# A nanobody interface on a UPF0033 domain

The site posed a problem of mixed chemistry: a binder had to cover methionine, valine and leucine side chains on the target's strands while accommodating nearby charges and exposed backbone groups. The target was a UPF0033 domain-containing protein from Alphaproteobacteria, and the binder was a nanobody (VHH). All structures and binding effects described here were predicted by computation, and none was measured.

Target sequence: MNTVHVVDARGMRCPWPALRAAKAMRAHNEVLILADDPIAPGELEALASRRGWQYMTVDDSRGPAFMLVSGQIPQ

Starting binder: QLQLVESGGGLVQAGGSLRLSCTASGSAALMGWFRQGPGKEREFVAYILVSSGSTYYADSVKGRFTISRDNAKNTLYLQMNSLKSEDTAVYYCAARVSFGARGKVWGKGTRVTVSS

A model of the two together, with the target as the first chain:
């Protein structure tokens, strides 16, 4: 059973959460990003849109969390 | 109209184990478990991505709880080991029907009580 790769970008400001997420996605198909910069949600969603990745907010006890997923095309 | 029905809750001694089940009436992109303890806010426990089977867990349960799914039965499981009194809560199954869905679909919950 695979665990989702986690990128902890808490305490980082724009553009670093999105840059860290993009780097991780080169090696992983599913990445969970922790980020508390108020601008990060919009930047992560824009990144996902540009790359054709799926984006959603998810709950996490560590704070605001975002899932990016690549690869599968739904039918 | 995705529906989620939990089962398997009950009374268990600290250090014991319990397995929760959640049967879904349809497909989802993400399924998971949340819990609400006495006097507390509802909190995340675990997620599974349906397409890949990839999982992630809240720190408080990592190493003790295992989320899994039986695709043929459309059933989500939560295996809870090494239970502690702070695990006492109503456990809710939740699902996101698709990545674009705005909200979660929730089950009615199943109560887990861990006694000392």
């Amino acid at each position: 059973m695979n665990t989702v790769h986690v990128v902890d970008a808490r305490g980082m400001r724009c553009p670093w959460p999105a840059l860290r997420a993009a780097k991780a996605m080169r090696a992983h198909n599913e990445v969970l990003i922790l980020a508390d910069d108020p601008i990060a949600p919009g930047e992560l969603e824009a990144l996902a849109s540009r790359r054709g990745w799926q984006y959603m907010t998810v709950d996490d006890s560590r704070g605001p969390a975002f899932m990016l997923v690549s690869g599968q095309i739904p039918q | 109209q995705l529906q989620l029905v939990e089962s398997g809750g009950g009374l268990v001694q600290a250090g014991g184990s319990l397995r929760l089940s959640c049967t879904a009436s349809g497909s989802a992109a993400l399924m998971g478990w949340f819990r609400q303890g006495p006097g507390k806010e509802r909190e995340f426990v675990a997620y599974i991505l349906v397409s890949s089977g990839s999982t992630y867990y809240a720190d408080s349960v990592k190493g003790r709880f295992t989320i899994s799914r039986d695709n043929a039965k459309n059933t989500l499981y939560l295996q809870m080991n090494s239970l502690k009194s702070e695990d006492t809560a109503v456990y809710y199954c939740a699902a996101r029907v698709s990545f674009g869905a705005r909200g979660k679909v929730w089950g009615k919950g199943t109560r887990v009580t861990v006694s000392s």

Residues were numbered sequentially along each chain, without an antibody numbering scheme. Each step mutated the current lead, meaning the best binder design up to that point.

## The surface around target M56 and M67

In step 1, L49V/F99S was predicted to make the binder less potent than the starting design. Binder L49 had rested against target E30 and M67, and binder F99 had covered target Q54, M56 and V69. The variant could not be placed reliably. Both mutations removed nonpolar surface, but their effects could not be separated.

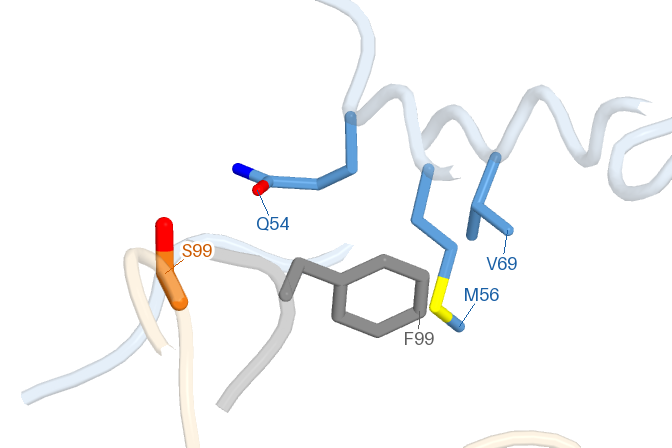
F99S overlaid on the earlier pose near target Q54, M56 and V69, with the old side chain gray, the new one orange and target residues blue. Here and below, any dashes link polar atoms that lie close in one sampled model; some don't hold up in repeat predictions, and the text doesn't count them.

Step 2, L49H/T55Y, likely gave a poorer binder than the current lead. Histidine brought polarity to the leucine's packing site, while tyrosine replaced a threonine that touched target M1 and paired with the backbone of target N2 and V4. No dependable pose emerged to show which mattered.

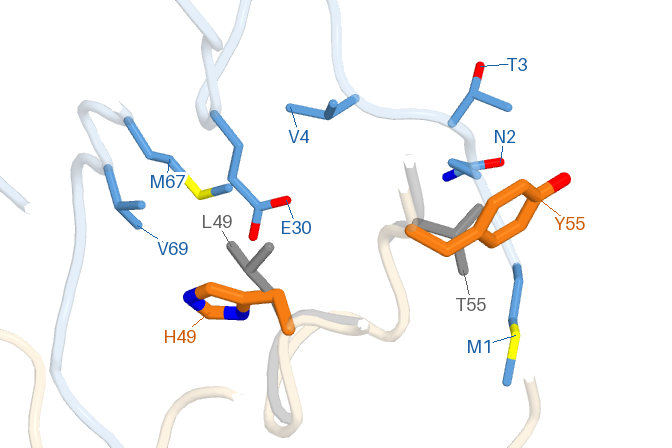
L49H/T55Y with target M1 to V4, E30, M67 and V69.

With R96I/F99G in step 3, predicted binding went down. Binder R96 had lain against target M56 and hydrogen-bonded to the backbone of target T57. The new arrangement was uncertain, but replacing both R96 and F99 may have left that methionine poorly covered.

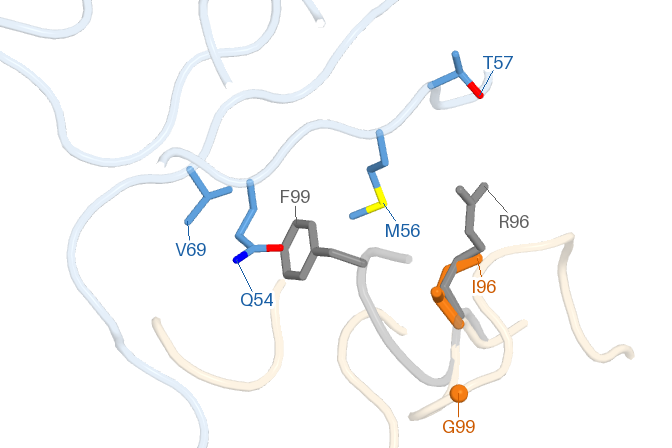
R96I/F99G overlaid on the earlier pose near target Q54, M56, T57 and V69.

Calculations for step 4 indicated that R96L alone disfavored complex formation. A leucine side chain could not reproduce the hydrogen bond to target T57, although without a reliable pose the cause remained open. Hydrophobicity alone seemed insufficient beside target M56.

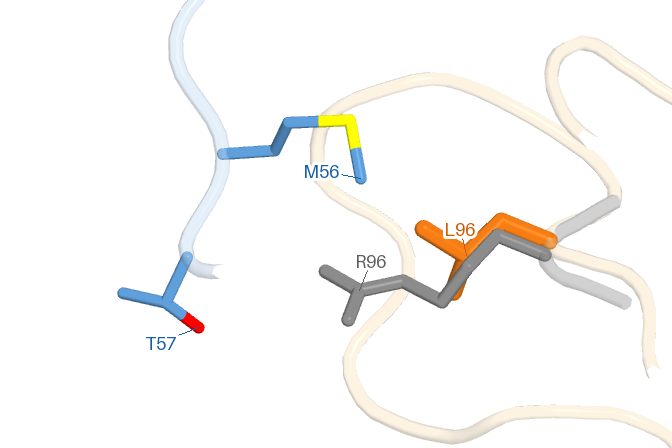
R96L with target M56 and T57.

## The target's N-terminus and the M56 strand

In step 5, T55Y was predicted to leave the binder about as potent as the current lead, and it was not retained. Backbone pairing with target N2 and V4 survived, as did the contact with target M1. Tyrosine added packing against target N2 and T3 and a backbone hydrogen bond to T3, while binder Y56 reached target R62. Backbone pairing probably explained the tolerance, which also made L49H the likelier liability in step 2.

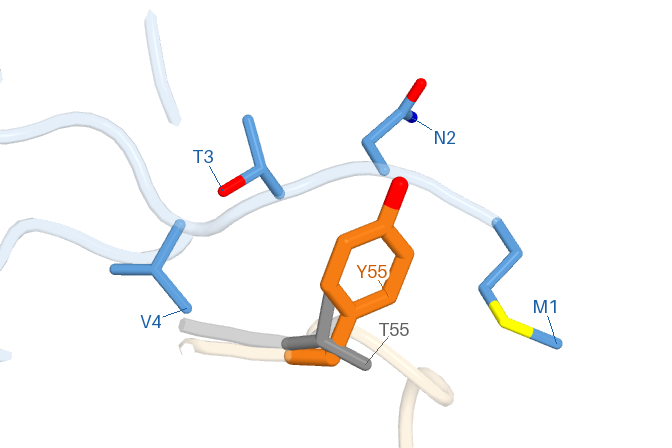
T55Y with target M1, N2, T3 and V4.

Step 6, L30I/R96K, gave a binder likely on par with the current lead, which stayed in place. Isoleucine preserved the leucine's contact with target M56, whereas lysine only grazed target M56 and T57. The arginine's hydrogen bond appeared dispensable, at least in this pairing.

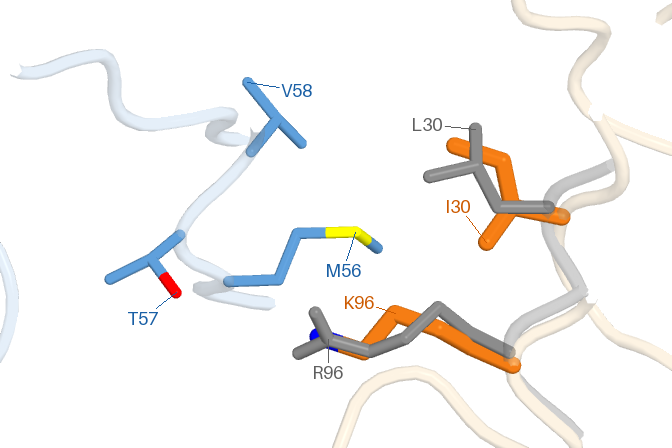
L30I/R96K with target M56, T57 and V58.

With R96N in step 7, predicted binding stayed roughly level, and the lead was unchanged. Asparagine touched target M56 without bonding to target T57, and binder L49 gained contact with target V69. Loss of the charge or hydrogen bond was therefore unlikely to explain the R96L result by itself.

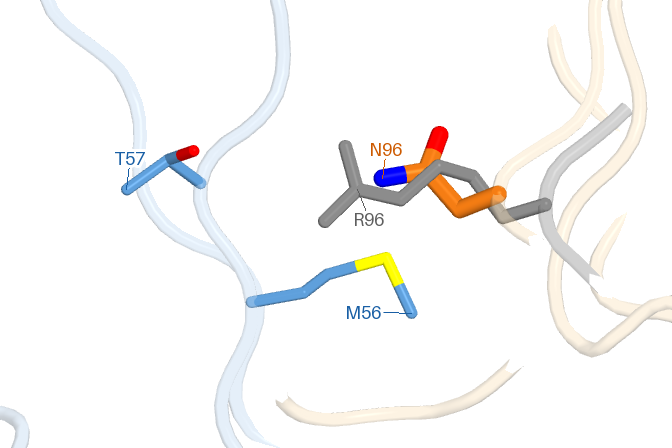
R96N with target M56 and T57.

## The region around target E30

Calculations for step 8 indicated that L49D disfavored complex formation. The variant had no well-defined pose. Aspartate put a negative charge where leucine had met target E30 and M67, so repulsion from the glutamate and lost nonpolar packing were both plausible causes.

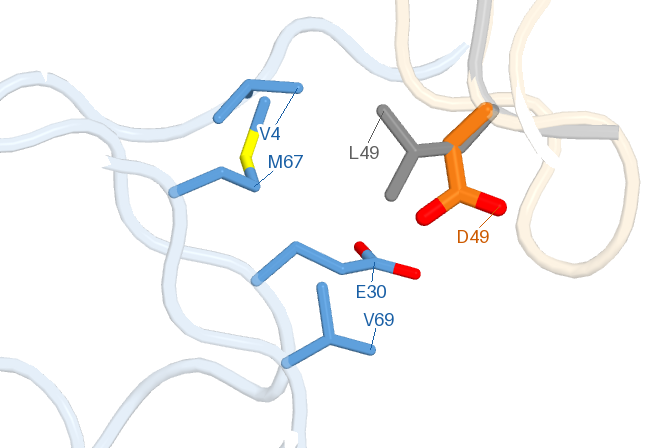
L49D overlaid on the earlier pose near target V4, E30, M67 and V69.

In step 9, S54L left predicted potency about equal to that of the current lead and was not kept. Binder S52 and S54 had both hydrogen-bonded to target E30. Both bonds disappeared, and leucine instead lay against target N2 and E30, perhaps compensating for them.

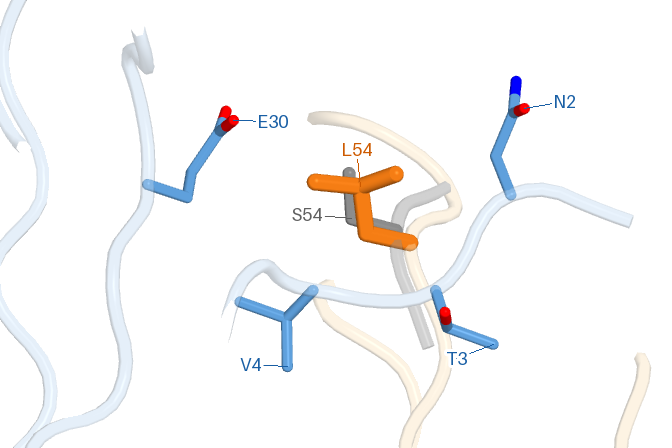
S54L with target N2, T3, V4 and E30.

Step 10, Y47N/S52E, likely produced a poorer binder. It removed the ring that had contacted target V58 and replaced a hydrogen-bond partner of target E30 with a like charge. Either could have hurt, and the complex was too uncertain to distinguish them.

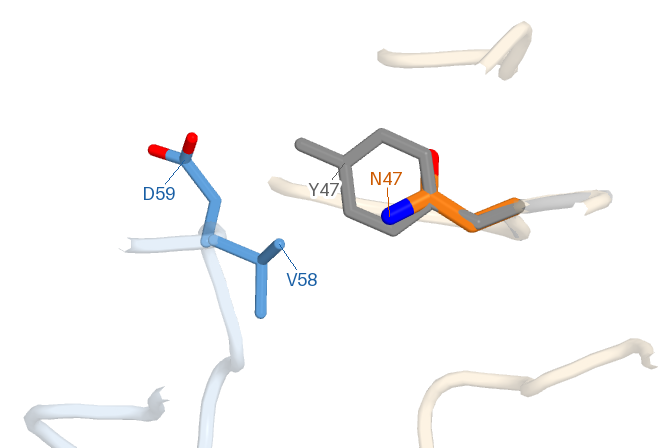
Y47N overlaid on the earlier pose near target V58 and D59.

## The target loop from V58 to R62

With R96W in step 11, predicted binding went up, and the variant became the current lead. Tryptophan gave up the hydrogen bond to target T57 but spanned target M56 and V58, while binder S54 gained contact with target N2. Since leucine had fared worse here and asparagine had been neutral, the benefit probably came from the reach and flat shape of the indole ring.

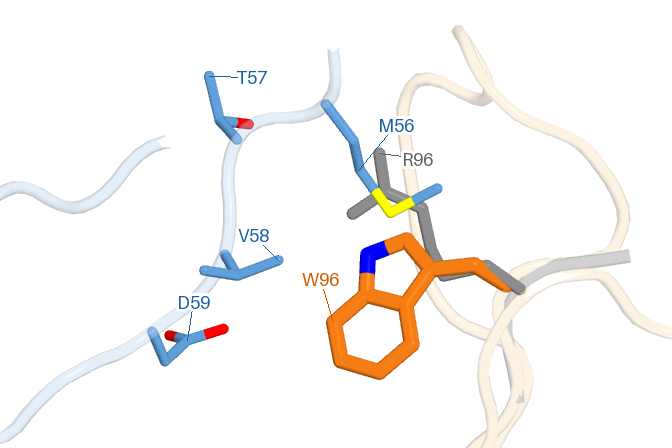
R96W with target M56, T57, V58 and D59.

Calculations for step 12 indicated that Y56K strongly disfavored complex formation. In the new lead, binder Y56 nestled against target V4, V6, L32 and D60 and hydrogen-bonded to target D60 and R62. The lysine variant could not be positioned with confidence. It lacked both the ring and the hydroxyl that seemed to suit this partly nonpolar, partly charged site.

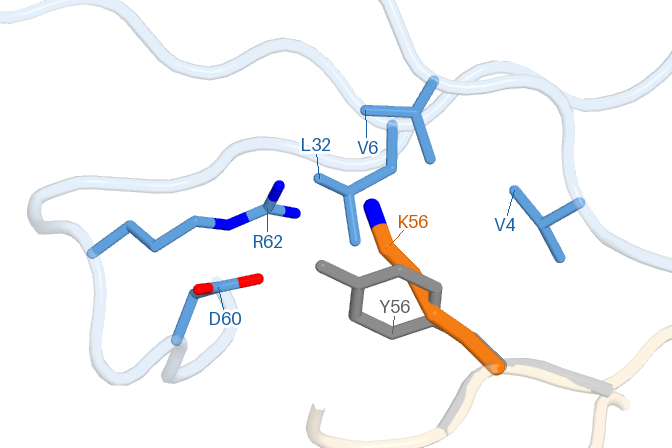
Y56K overlaid on the earlier pose near target V4, V6, L32, D60 and R62.

In step 13, Y47H was predicted to render the binder far less potent. Binder Y47 had covered target V58 and, in this lead, hydrogen-bonded to the backbone of target D59. No trustworthy pose was obtained, but the shorter, more polar histidine may have been unable to serve both roles.

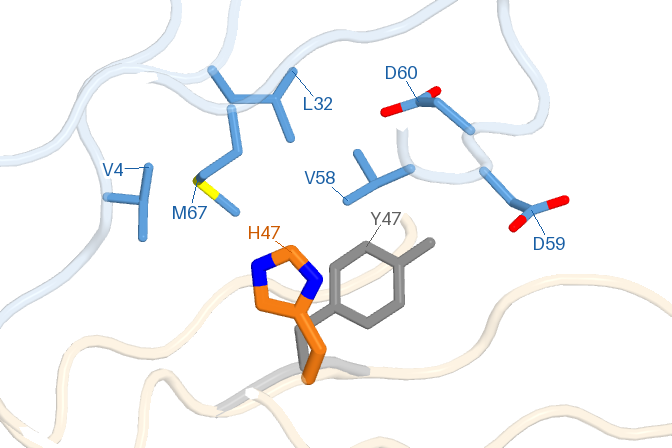
Y47H overlaid on the earlier pose near target V4, L32, V58, D59, D60 and M67.

## The strand face near target V69

Step 14, T55S/F99M, likely gave a poorer binder than the current lead. Serine kept the backbone pairing with target N2 and V4, and methionine met target Q54, M56 and V69 just as phenylalanine had. The contacts did not explain the decline, and neither mutation was tested alone.

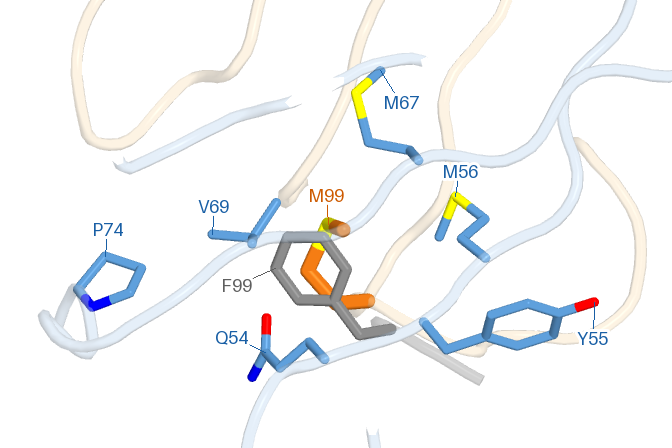
F99M with target Q54, Y55, M56, M67, V69 and P74.

With F99H in step 15, predicted binding fell. The binder's placement was unresolved, but a smaller, more polar ring was probably a poorer partner for target M56 and V69.

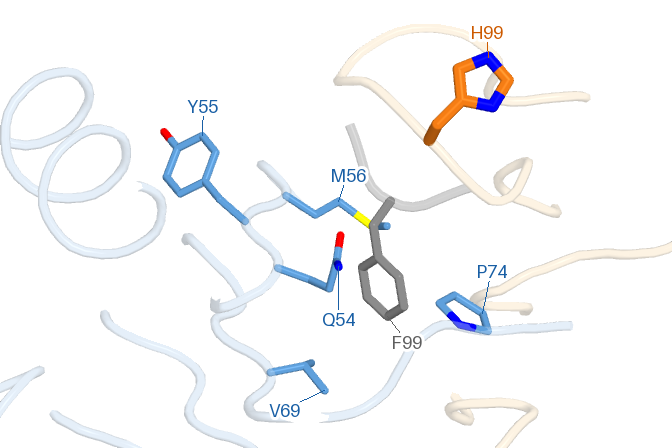
F99H overlaid on the earlier pose near target Q54, Y55, M56, V69 and P74.

Calculations for step 16 indicated that G53L/F99W strongly favored complex formation, and both mutations joined R96W in the current lead. Binder W99 kept the phenylalanine's contacts and extended to target Y55 and M67. Binder L53 only brushed target M1 and N2, much as glycine had brushed N2. Elsewhere, binder L49 gained contact with target M67 and binder L30 left target M56, while target N2 lost its packing with binder S54 and one hydrogen bond from binder T55. The broader ring was the more plausible source of the gain, although no variant isolated it.

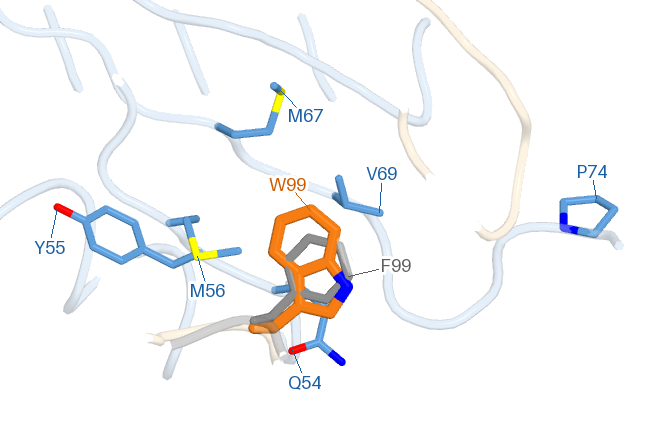
F99W with target Q54, Y55, M56, M67, V69 and P74.

## The flanks at target R62 and Y55

In step 17, Y56D was predicted to make the binder far less potent. Aspartate formed a salt bridge with target R62 but gave up the tyrosine's contacts with target V4, V6, L32 and D60. Binder F44 also lost contact with target D59, although binder L49 and S54 picked up target V4 and N2, respectively. Together with Y56K, this suggested that neither charge could substitute for the tyrosine's packing and hydrogen bonds.

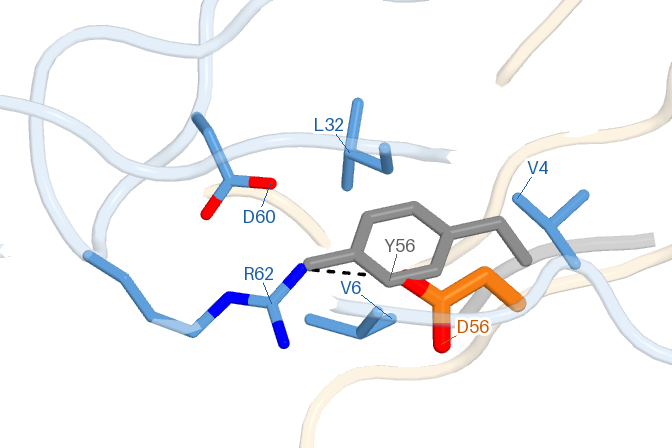
Y56D with target V4, V6, L32, D60 and R62.

Step 18, L30F/G100S, likely gave a far poorer binder. Binder L30 had touched target M67, and phenylalanine added target M56 and V58, but binder W96 lost its own contact with V58. Binder G100 had paired with the backbone of target Y55, whereas serine made no lasting contact. Competition between the rings or a need for glycine's backbone flexibility could have been responsible.

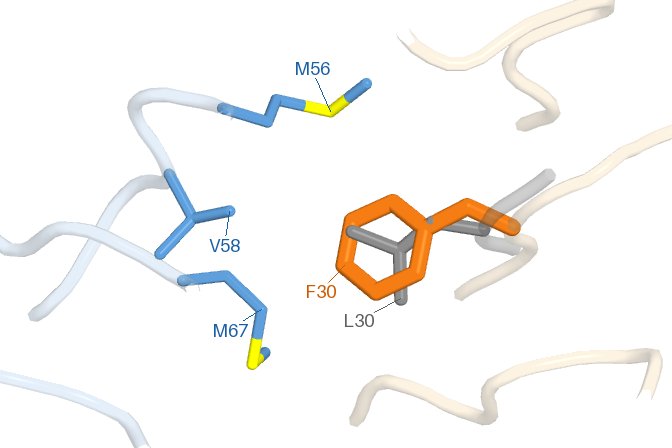
L30F with target M56, V58 and M67.

## The whole interface

The best design was the lead from step 16, carrying G53L/R96W/F99W. It was predicted to bind far better than the starting design, with moderate confidence in the modelled interface.

Final binder: QLQLVESGGGLVQAGGSLRLSCTASGSAALMGWFRQGPGKEREFVAYILVSSLSTYYADSVKGRFTISRDNAKNTLYLQMNSLKSEDTAVYYCAAWVSWGARGKVWGKGTRVTVSS

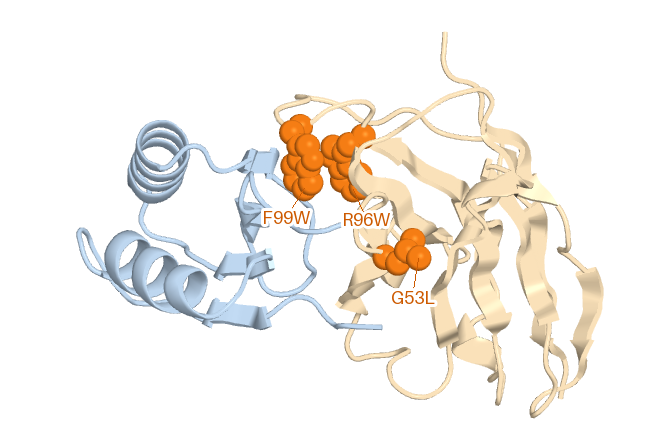
The final complex, with the target pale blue, the binder pale orange and the side chains changed by G53L/R96W/F99W as orange spheres.

The predictions favored broad aromatic side chains around target M56: tryptophan at binder position 96, reaching target V58, and tryptophan at 99 (tested only alongside G53L), reaching target M67 and V69. They also favored tyrosine at binder positions 47 and 56, where ring packing came with hydrogen bonds to the target loop, and nonpolar leucine at 49.

Polar contacts framed this core. Binder positions 55 and 100 paired with the target backbone, the former tolerating tyrosine and the latter best left as glycine on limited evidence. Binder S52 and S54 hydrogen-bonded to target E30, although leucine was tolerated at 54. Binder F34, F44 and K104 met target D59 but were never varied.

The predictions argued against charged replacements at binder position 56, aspartate at 49, histidine at 47 or 99, leucine at 96 and the L30F/G100S pair. Overall, they favored widening aromatic coverage of the target's nonpolar face while preserving the tyrosines and the backbone pairing.